# Shaping a nanobody against a TetR/AcrR family regulator

Our target was a TetR/AcrR family transcriptional regulator from Oceanospirillaceae. The site lay mainly along two helices and their adjoining loops, a surface mixing charged and nonpolar side chains.

The target sequence: MARPAEFDRKEVLDKAMKVFWRTGYTATSVTDLVNATDLKPGSIYGAFNSKRGLFLEVIDAYANNSLTRIQHCMEQRDSAIESIHLFFSRMTEEISCDTIGKGCLMINTLLELATEDDEVRERVTQYLNQIEHHLYLTLEKGRLNGELQPDTDTESLAKMLMTGIWGLRVLSTTRPDPSVYPGVVSHLLSAIPAIH

The starting binder, a nanobody of 123 residues: EVQLVESGGGLVKPGGSLRLSCAASGFIFGIYNMAWFRQAPGKEREFVSAITYDGSTKYADSVKGRFTISRDNAKNSLYLQMNSLRAEDTAVYYCARLLLGTVTVTVSQVDYWGQGTLVTVSS

Modelled complex:
Amino acid sequence: MARPAEFDRKEVLDKAMKVFWRTGYTATSVTDLVNATDLKPGSIYGAFNSKRGLFLEVIDAYANNSLTRIQHCMEQRDSAIESIHLFFSRMTEEISCDTIGKGCLMINTLLELATEDDEVRERVTQYLNQIEHHLYLTLEKGRLNGELQPDTDTESLAKMLMTGIWGLRVLSTTRPDPSVYPGVVSHLLSAIPAIH
Amino acid sequence: EVQLVESGGGLVKPGGSLRLSCAASGFIFGIYNMAWFRQAPGKEREFVSAITYDGSTKYADSVKGRFTISRDNAKNSLYLQMNSLRAEDTAVYYCARLLLGTVTVTVSQVDYWGQGTLVTVSS
């Protein structure tokens, strides 16, 4: 009985993520994954069942990293508005360094696979809904603590900010001069009906 | 790692001039609004001046006409030219990077602080 190859699962997912992020799911071959991870094909199939199984775990890892970052931003400041400004500042730093225009792996995955793979679409949608929910809870905190107008439609505002995040991530794939981002972010965030 | 390092502080006589510099590293300087704050002994940190990523400026009423903020994005540097200095300008001066989208410049809108440089205006 052959023993499974030992590997660091997180390291393998990180390496596979880089390949899928640059190339997309369909165009990435098992050979590409072998070369990137230094795993033999049998080790990939044994650990992940398929290229698709590996990709789903990569999506989970990517999405969990995104959720951790937004949660961390929302915990660093007492102010809801400052937390949202912090999150957009950190996202802008990230996309400004994306010189090859990779974009967002979750959004890229929807555009590639959503019409063809219901499980992938539903899984990514659930993650994007969780990010939106963090925005909603933060805005609701701001409404209840007097930072926002008391009649603020925080559900709609969270959707608007989430749409802005999608737009910024897609815009980054055009590889613009990063000087375009601060103005766009300022306009998006000016829609928050702050009391002051 | 984001770093903001101030220099140019010192002792100067009333009516004199001083130029502060802030060297920035660890981030894309040209996309951030920047500011100077100051803190006199026993007082709260207060706004002095701000400059947007595209060059628009704001000044506290107490320094208007005497202080000029500027930036050099090619050198990742922020400056404060202080003229006609007064005893009440004595403070530690801090370079600050502001959160994106900041409309009002307050201590709470600061993302990162420098260590500060002391300016003493005395006879």
């Amino acid at each position: 009985m052959a023993r499974p190859a030992e590997f660091d699962r997180k390291e393998v997912l990180d390496k596979a993520m880089k390949v899928f992020w640059r190339t997309g799911y369909t165009a990435t071959s098992v050979t590409d994954l072998v070369n990137a991870t230094d795993l033999k094909p049998g080790s990939i199939y044994g650990a992940f069942n398929s290229k698709r199984g590996l990709f789903l775990e990569v999506i989970d890892a990517y999405a969990n990293n995104s959720l951790t970052r937004i949660q961390h931003c929302m915990e660093q400041r007492d102010s809801a508005i400052e937390s949202i400004h912090l999150f957009f500042s950190r996202m802008t730093e990230e996309i400004s360094c994306d010189t090859i225009g990779k974009g967002c792996l979750m959004i890229n995955t929807l555009l590639e696979l959503a019409t063809e793979d219901d499980e992938v679409r539903e899984r990514v949608t659930q993650y994007l809904n969780q990010i939106e929910h963090h925005l909603y809870l933060t805005l609701e905190k701001g409404r209840l603590n007097g930072e926002l107008q008391p009649d603020t439609d925080t559900e709609s505002l969270a959707k608007m900010l989430m749409t802005g995040i999608w737009g910024l991530r897609v815009l980054s794939t055009t590889r613009p001069d990063p000087s375009v981002y601060p103005g766009v972010v300022s306009h998006l965030l000016s829609a928050i009906p702050a009391i002051h | 790692e984001v770093q903001l390092v101030e220099s140019g502080g010192g002792l100067v006589k009333p009516g004199g001039s001083l130029r502060l510099s802030c060297a920035a590293s660890g981030f894309i300087f040209g996309i951030y609004n920047m500011a100077w704050f100051r803190q006199a002994p026993g007082k709260e940190r207060e706004f002095v001046s701000a400059i947007t990523y595209d060059g628009s400026t704001k000044y506290a009423d107490s320094v208007k006409g005497r202080f000029t903020i500027s930036r050099d994005n090619a050198k990742n540097s922020l400056y404060l030219q202080m003229n006609s200095l007064r005893a009440e300008d004595t403070a530690v001066y801090y370079c600050a990077r502001l959160l994106l989208g900041t409309v009002t410049v307050t201590v709470s809108q600061v993302d990162y602080w420098g260590q500060g440089t002391l300016v003493t205006v005395s006879s």

All the structures and binding outcomes here came from computation, and none was measured. Numbering is sequential along each chain, with no antibody scheme applied. On the target, one side of the site ran from R77 to C97 and the other from D177 to about L189. At each step, a script made one substitution in the working design, meaning the best binder so far, and the two were compared.

## 1. G to R at position 30

Following G to R at position 30, in CDR1, the binder was predicted to bind far more strongly. The starting design could not be placed reliably on the target; this one could, with R30 forming a salt bridge to target D177. Either that contact or simply replacing a flexible glycine may have settled the loop. This became the working design.

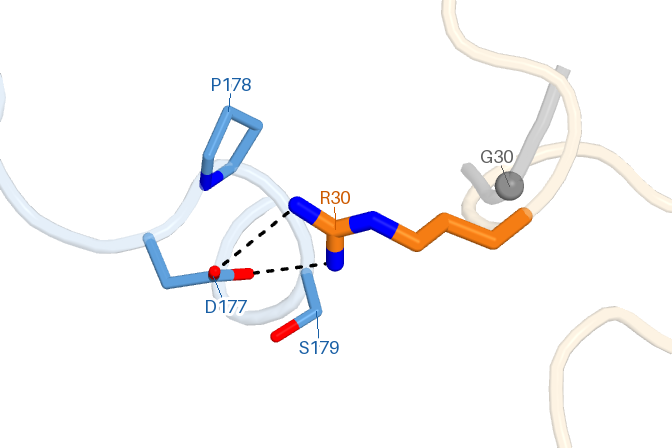
G to R at position 30 near target D177, P178 and S179, with the old side chain gray, the new one orange and target residues blue. Throughout, dashed lines are the polar contacts of just the one model drawn; the description keeps to bonds found in a majority of the models.

## 2. G to P at position 101

For G to P at position 101, in CDR3, the prediction was greatly weakened binding. Glycine had only grazed target H85 and S186. Proline pressed against both and against target L189, but binder L100 lost its backbone hydrogen bond to H85. The rigid ring probably distorted a closely fitted stretch of loop. Glycine stayed.

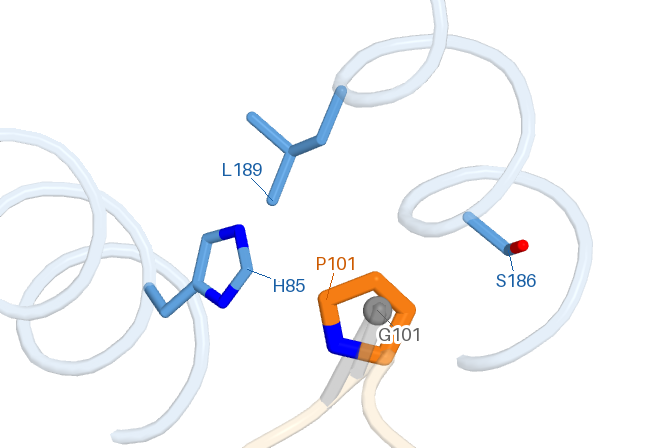
G to P at position 101, with target H85, S186 and L189.

## 3. S to R at position 108

S to R at position 108, in CDR3, was worth a look because it improved predicted binding. Serine had hydrogen-bonded to target E82. Arginine lay against that glutamate and formed a salt bridge with it, while keeping the backbone hydrogen bond to target R77. A long, positive side chain apparently suited this acidic spot, and R108 was carried forward.

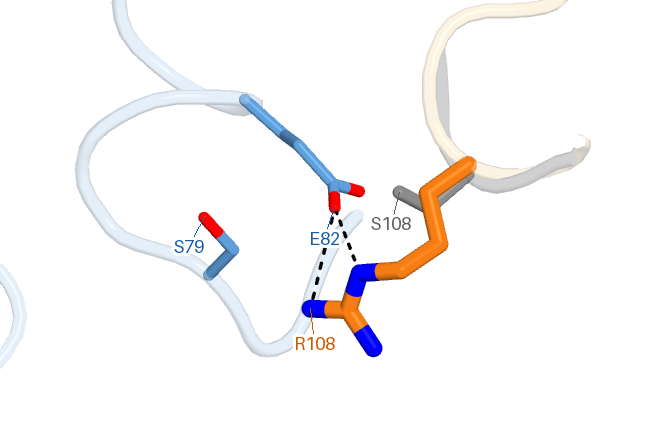
S to R at position 108, beside target S79 and E82.

## 4. D to E at position 111

Modelling D to E at position 111, in CDR3, suggested poorer binding. Glutamate kept the salt bridge to target R90 and reached target L86, although it sat near the negative target E93. Binder Y112 stopped resting against R90. The extra length may have disturbed the arrangement around that arginine, and aspartate was retained.

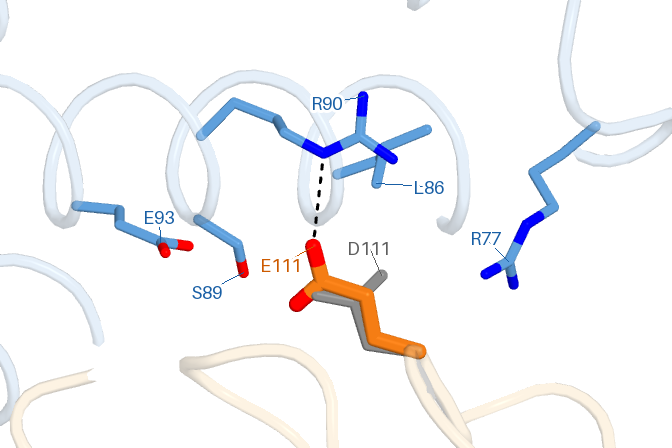
D to E at position 111, with target L86, R90 and E93.

## 5. I to T at position 31

I to T at position 31, in CDR1, was computed to reduce affinity sharply. Isoleucine had nestled against target P178, S179 and P182, whereas threonine reached only the first two. Proline rings offer nonpolar surface, which a smaller, more polar side chain probably covered poorly. The working design kept I31.

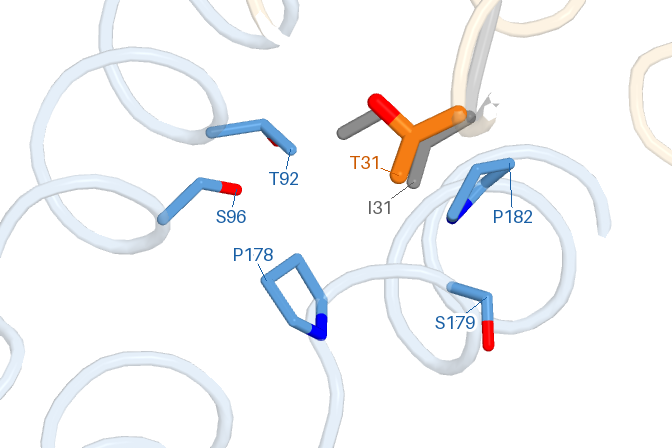
I to T at position 31, near target P178, S179 and P182.

## 6. R to F at position 30

Following R to F at position 30, the binder was expected to bind about as strongly as before. Phenylalanine traded the salt bridge with target D177 for packing against target P178 and S179, while binder I28, I31 and L100 each gave up some packing. So the salt bridge was dispensable, and the earlier gain perhaps came from replacing glycine with a substantial side chain. R30 remained.

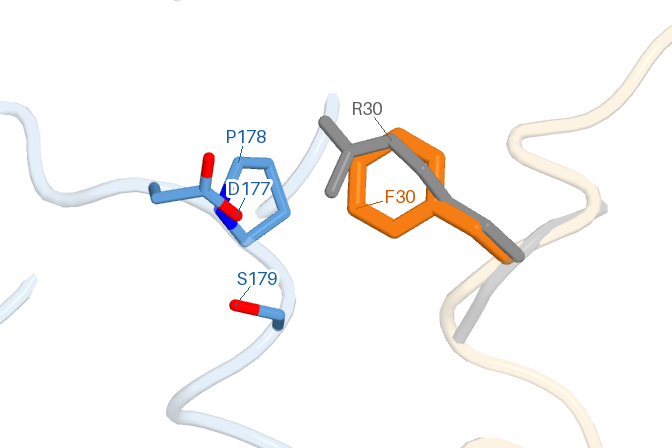
R to F at position 30, with target D177, P178 and S179.

## 7. L to Y at position 99

For L to Y at position 99, in CDR3, the computed call was weakened binding. Tyrosine preserved leucine's contacts with target H85 and L86, touched target E82 and hydrogen-bonded to target R77. Other contacts appeared too, but binder L100 lost its backbone hydrogen bond to H85, and binder R108 lost both its bond to R77 and its packing against E82. The larger ring seemed to gain at its neighbours' expense. Leucine stayed.

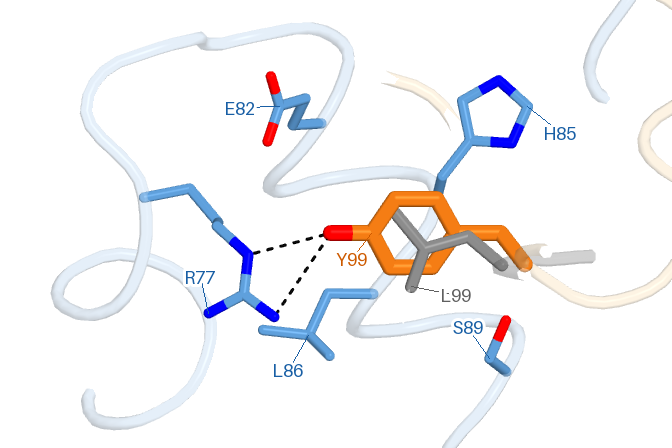
L to Y at position 99, among target R77, E82, H85 and L86.

## 8. Y to F at position 32

Y to F at position 32, in CDR1, deserved attention because it improved modelled binding. Tyrosine had only brushed target S89 and E93; phenylalanine settled against E93, although binder I31 lost contact with target S179. Removing the hydroxyl may have let the ring sit closer to the glutamate's carbon chain. F32 joined the working design.

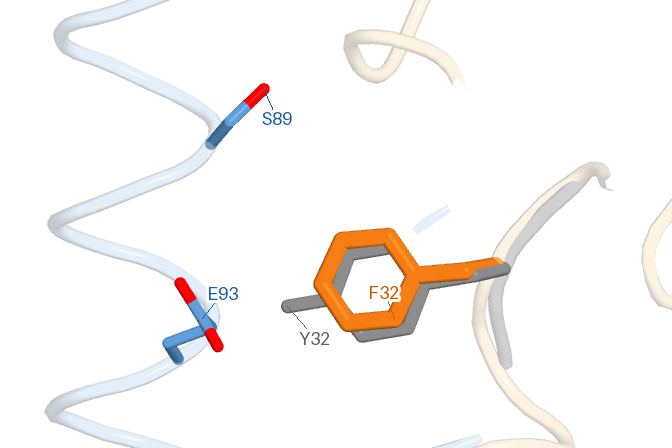
Y to F at position 32, beside target S89 and E93.

## 9. V to E at position 110

Evaluating V to E at position 110, in CDR3, gave a prediction of poorer binding. The backbone hydrogen bond to target R77 survived. However, binder R108 lost its salt bridge to target E82, and binder Y112 came away from target R90. The new negative charge may have acted indirectly, perhaps by drawing R108 aside. Valine was kept.

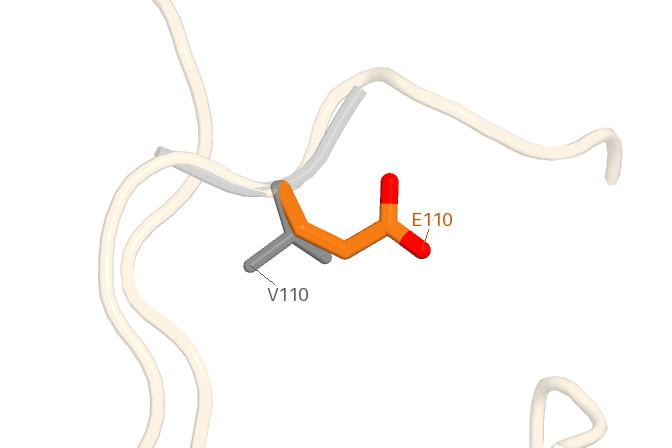
V to E at position 110, with no target residue near enough to be drawn.

## 10. L to P at position 100

L to P at position 100, in CDR3, was predicted to be strongly affinity-reducing. Leucine had made backbone hydrogen bonds to target H85 and S89 and rested against target S89, T92 and V185. Proline gained packing with target H85 and L189 but lost the T92 contact and the bond to S89. Its lack of a backbone amide hydrogen plausibly explained that missing bond. L100 remained.

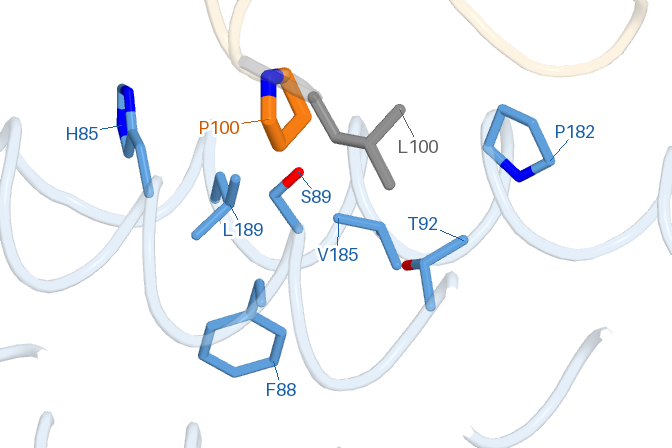
L to P at position 100, among target H85, S89, T92, V185 and L189.

## 11. I to Y at position 31

Following I to Y at position 31, predicted binding was far weaker. Isoleucine had fitted against target P178 and P182, but with tyrosine the binder had no dependable placement. Taken with the threonine result, this suggested a preference for a nonpolar side chain of moderate size. Isoleucine stayed.

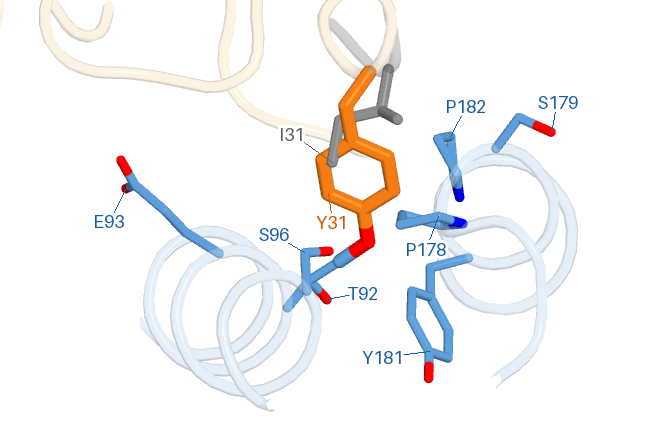
I to Y at position 31, with target residues including T92, S96, P178 and P182.

## 12. G to S at position 101

For G to S at position 101, the prediction was weaker binding than the working design's. Serine leaned on target S186 and L189, where glycine had scarcely met the surface. As with proline, added contact brought no benefit. The contacts alone did not explain the loss, though the loop may have needed glycine's small size or backbone freedom. G101 was retained.

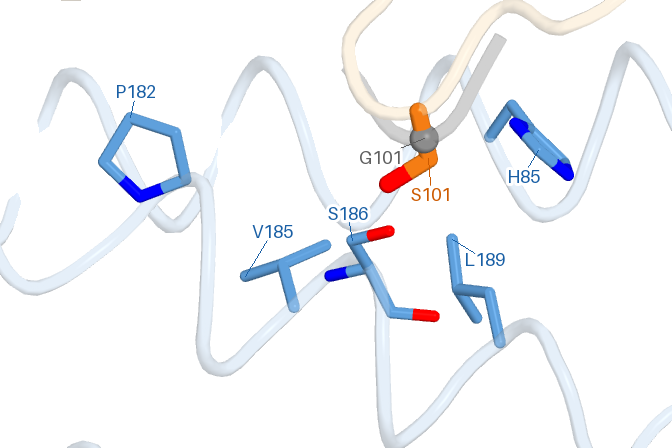
G to S at position 101, near target H85, S186 and L189.

## 13. R to Q at position 97

R to Q at position 97, in CDR3, merited a look because it impaired computed binding. Arginine had formed a salt bridge with target E93 while lying near the positive target R90. Neutral glutamine made no lasting contact with the target. The attraction had apparently outweighed the repulsion, and R97 stayed.

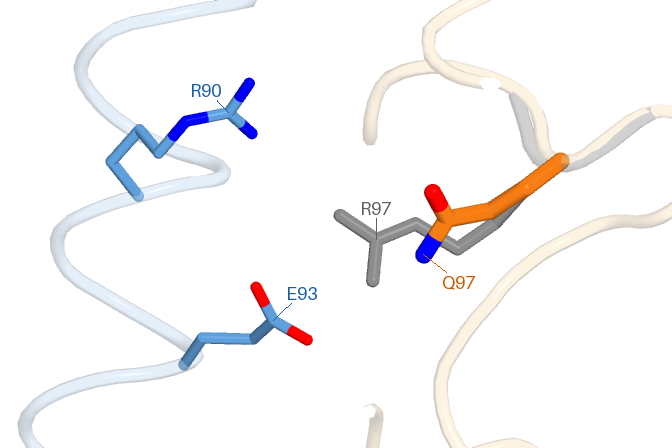
R to Q at position 97, with target R90 and E93.

## 14. L to K at position 99

Modelling L to K at position 99 suggested far poorer binding. Leucine had sat against target H85 and L86, while the lysine variant found no trustworthy binding position. Burying a charge on that largely nonpolar patch was probably costly. The working design kept leucine.

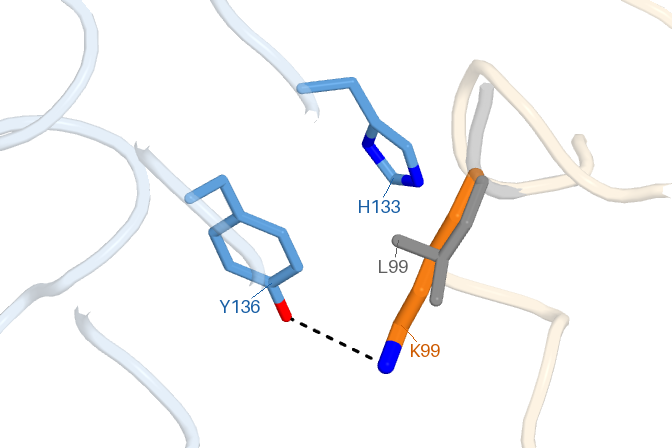
L to K at position 99, with the old binder laid onto the new pose and target H133 and Y136 drawn.

## 15. Y to W at position 53

Y to W at position 53, in CDR2, was predicted to be roughly affinity-neutral. Both rings lay against target P182, and tryptophan also reached target S179. Either aromatic seemed sufficient to cover the proline, with no clear reward for extra surface. Tyrosine remained.

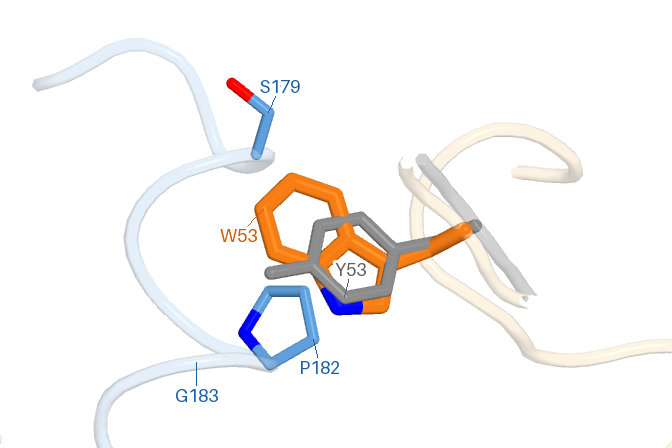
Y to W at position 53, beside target S179, P182 and G183.

## 16. D to G at position 111

Following D to G at position 111, the binder was expected to bind much more weakly. Aspartate had held a salt bridge to target R90 despite the nearby negative target E93. Glycine merely skimmed target R77, and binder Y112 again lost its packing against R90. Losing the bridge as well could explain why glycine cost more than glutamate had. D111 stayed.

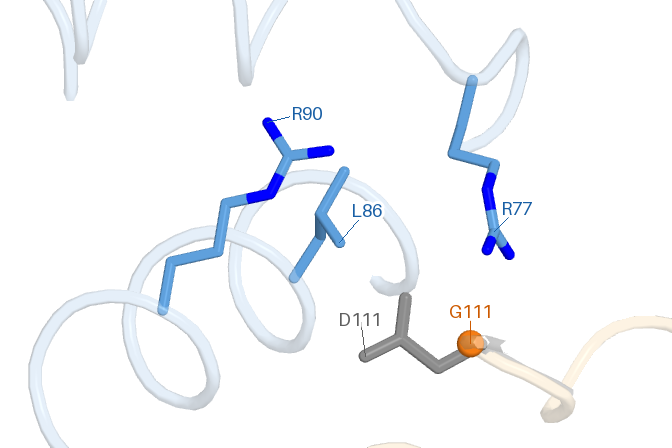
D to G at position 111, with target R77, L86 and R90.

## 17. G to K at position 101

For G to K at position 101, the computed call was greatly weakened binding. Lysine spread across target H85, S186, L189 and S190 and made its own backbone hydrogen bond to H85. Meanwhile, binder L99 lost its packing against that histidine, and binder L100 its hydrogen bond to it. Making room for a side chain probably shifted the loop. Glycine was kept.

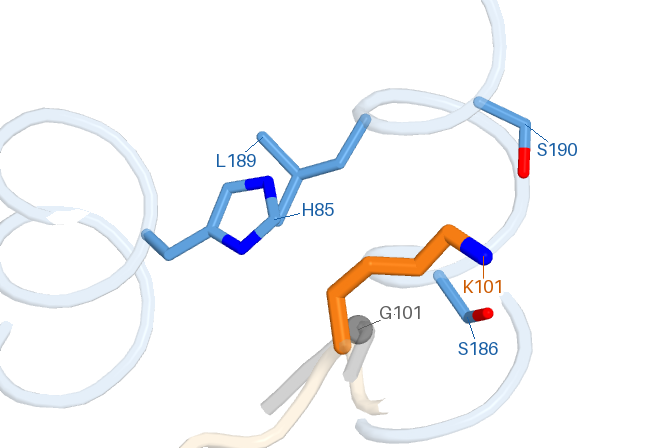
G to K at position 101, among target H85, S186, L189 and S190.

## 18. R to Y at position 97

R to Y at position 97 was worth examining because it severely impaired predicted binding. Tyrosine could not replace arginine's salt bridge to target E93, and the binder could no longer be positioned with confidence. Since glutamine had done less harm, the ring's bulk may have compounded the loss of charge. R97 remained.

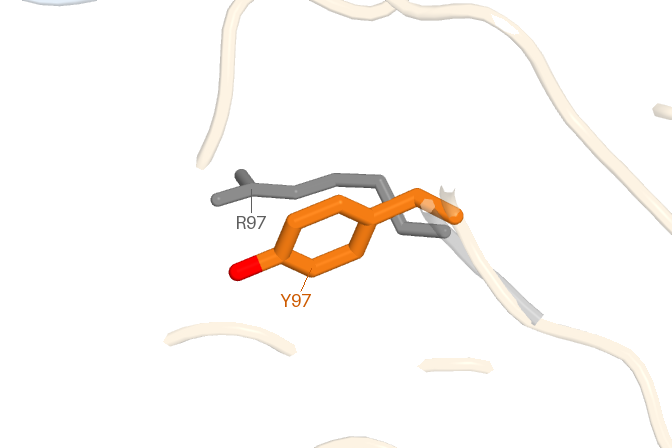
R to Y at position 97, with the old binder laid onto the new pose and no target residue close enough to be drawn.

## The resulting design

The best design overall carried G to R at position 30, Y to F at position 32 and S to R at position 108. It was predicted to bind far better than the start, with a confidently modelled interface.

Its sequence: EVQLVESGGGLVKPGGSLRLSCAASGFIFRIFNMAWFRQAPGKEREFVSAITYDGSTKYADSVKGRFTISRDNAKNSLYLQMNSLRAEDTAVYYCARLLLGTVTVTVRQVDYWGQGTLVTVSS

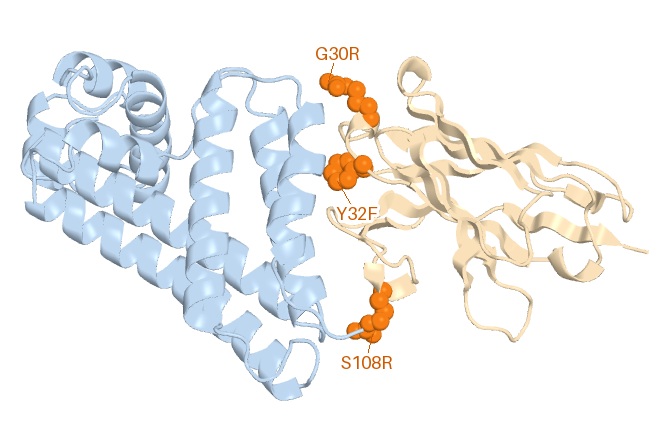
The whole final complex, with the target pale blue, the binder pale orange and the side chains that differ from the start as orange spheres.

## What did this target want from a binder?

At the centre, the predictions favored leucines at binder positions 99 and 100. The first covered target H85 and L86; the second lay against target S89, T92 and V185, with its backbone bonded to H85 and S89. Next door, glycine at 101 outperformed every replacement tried.

Around that core, they favored complementary charges: binder R97 with target E93, binder R108 with target E82, and binder D111 with target R90, against which binder Y112 also rested. The backbones of binder R108 and V110 held target R77.

In CDR1, they favored a medium-sized nonpolar residue at 31, against target P178 and P182, and phenylalanine over tyrosine at 32. Binder positions 30 and 53 were more forgiving, accepting arginine or phenylalanine at the former and tyrosine or tryptophan at the latter.

The predictions argued against proline at binder position 100, charge or extra bulk at 99, a small polar or large aromatic residue at 31, an acid at 110, removing the charge at 97, and lengthening or removing the side chain at 111. Above all, they favored preserving the backbone hydrogen bonds of CDR3 over collecting extra contacts at their expense.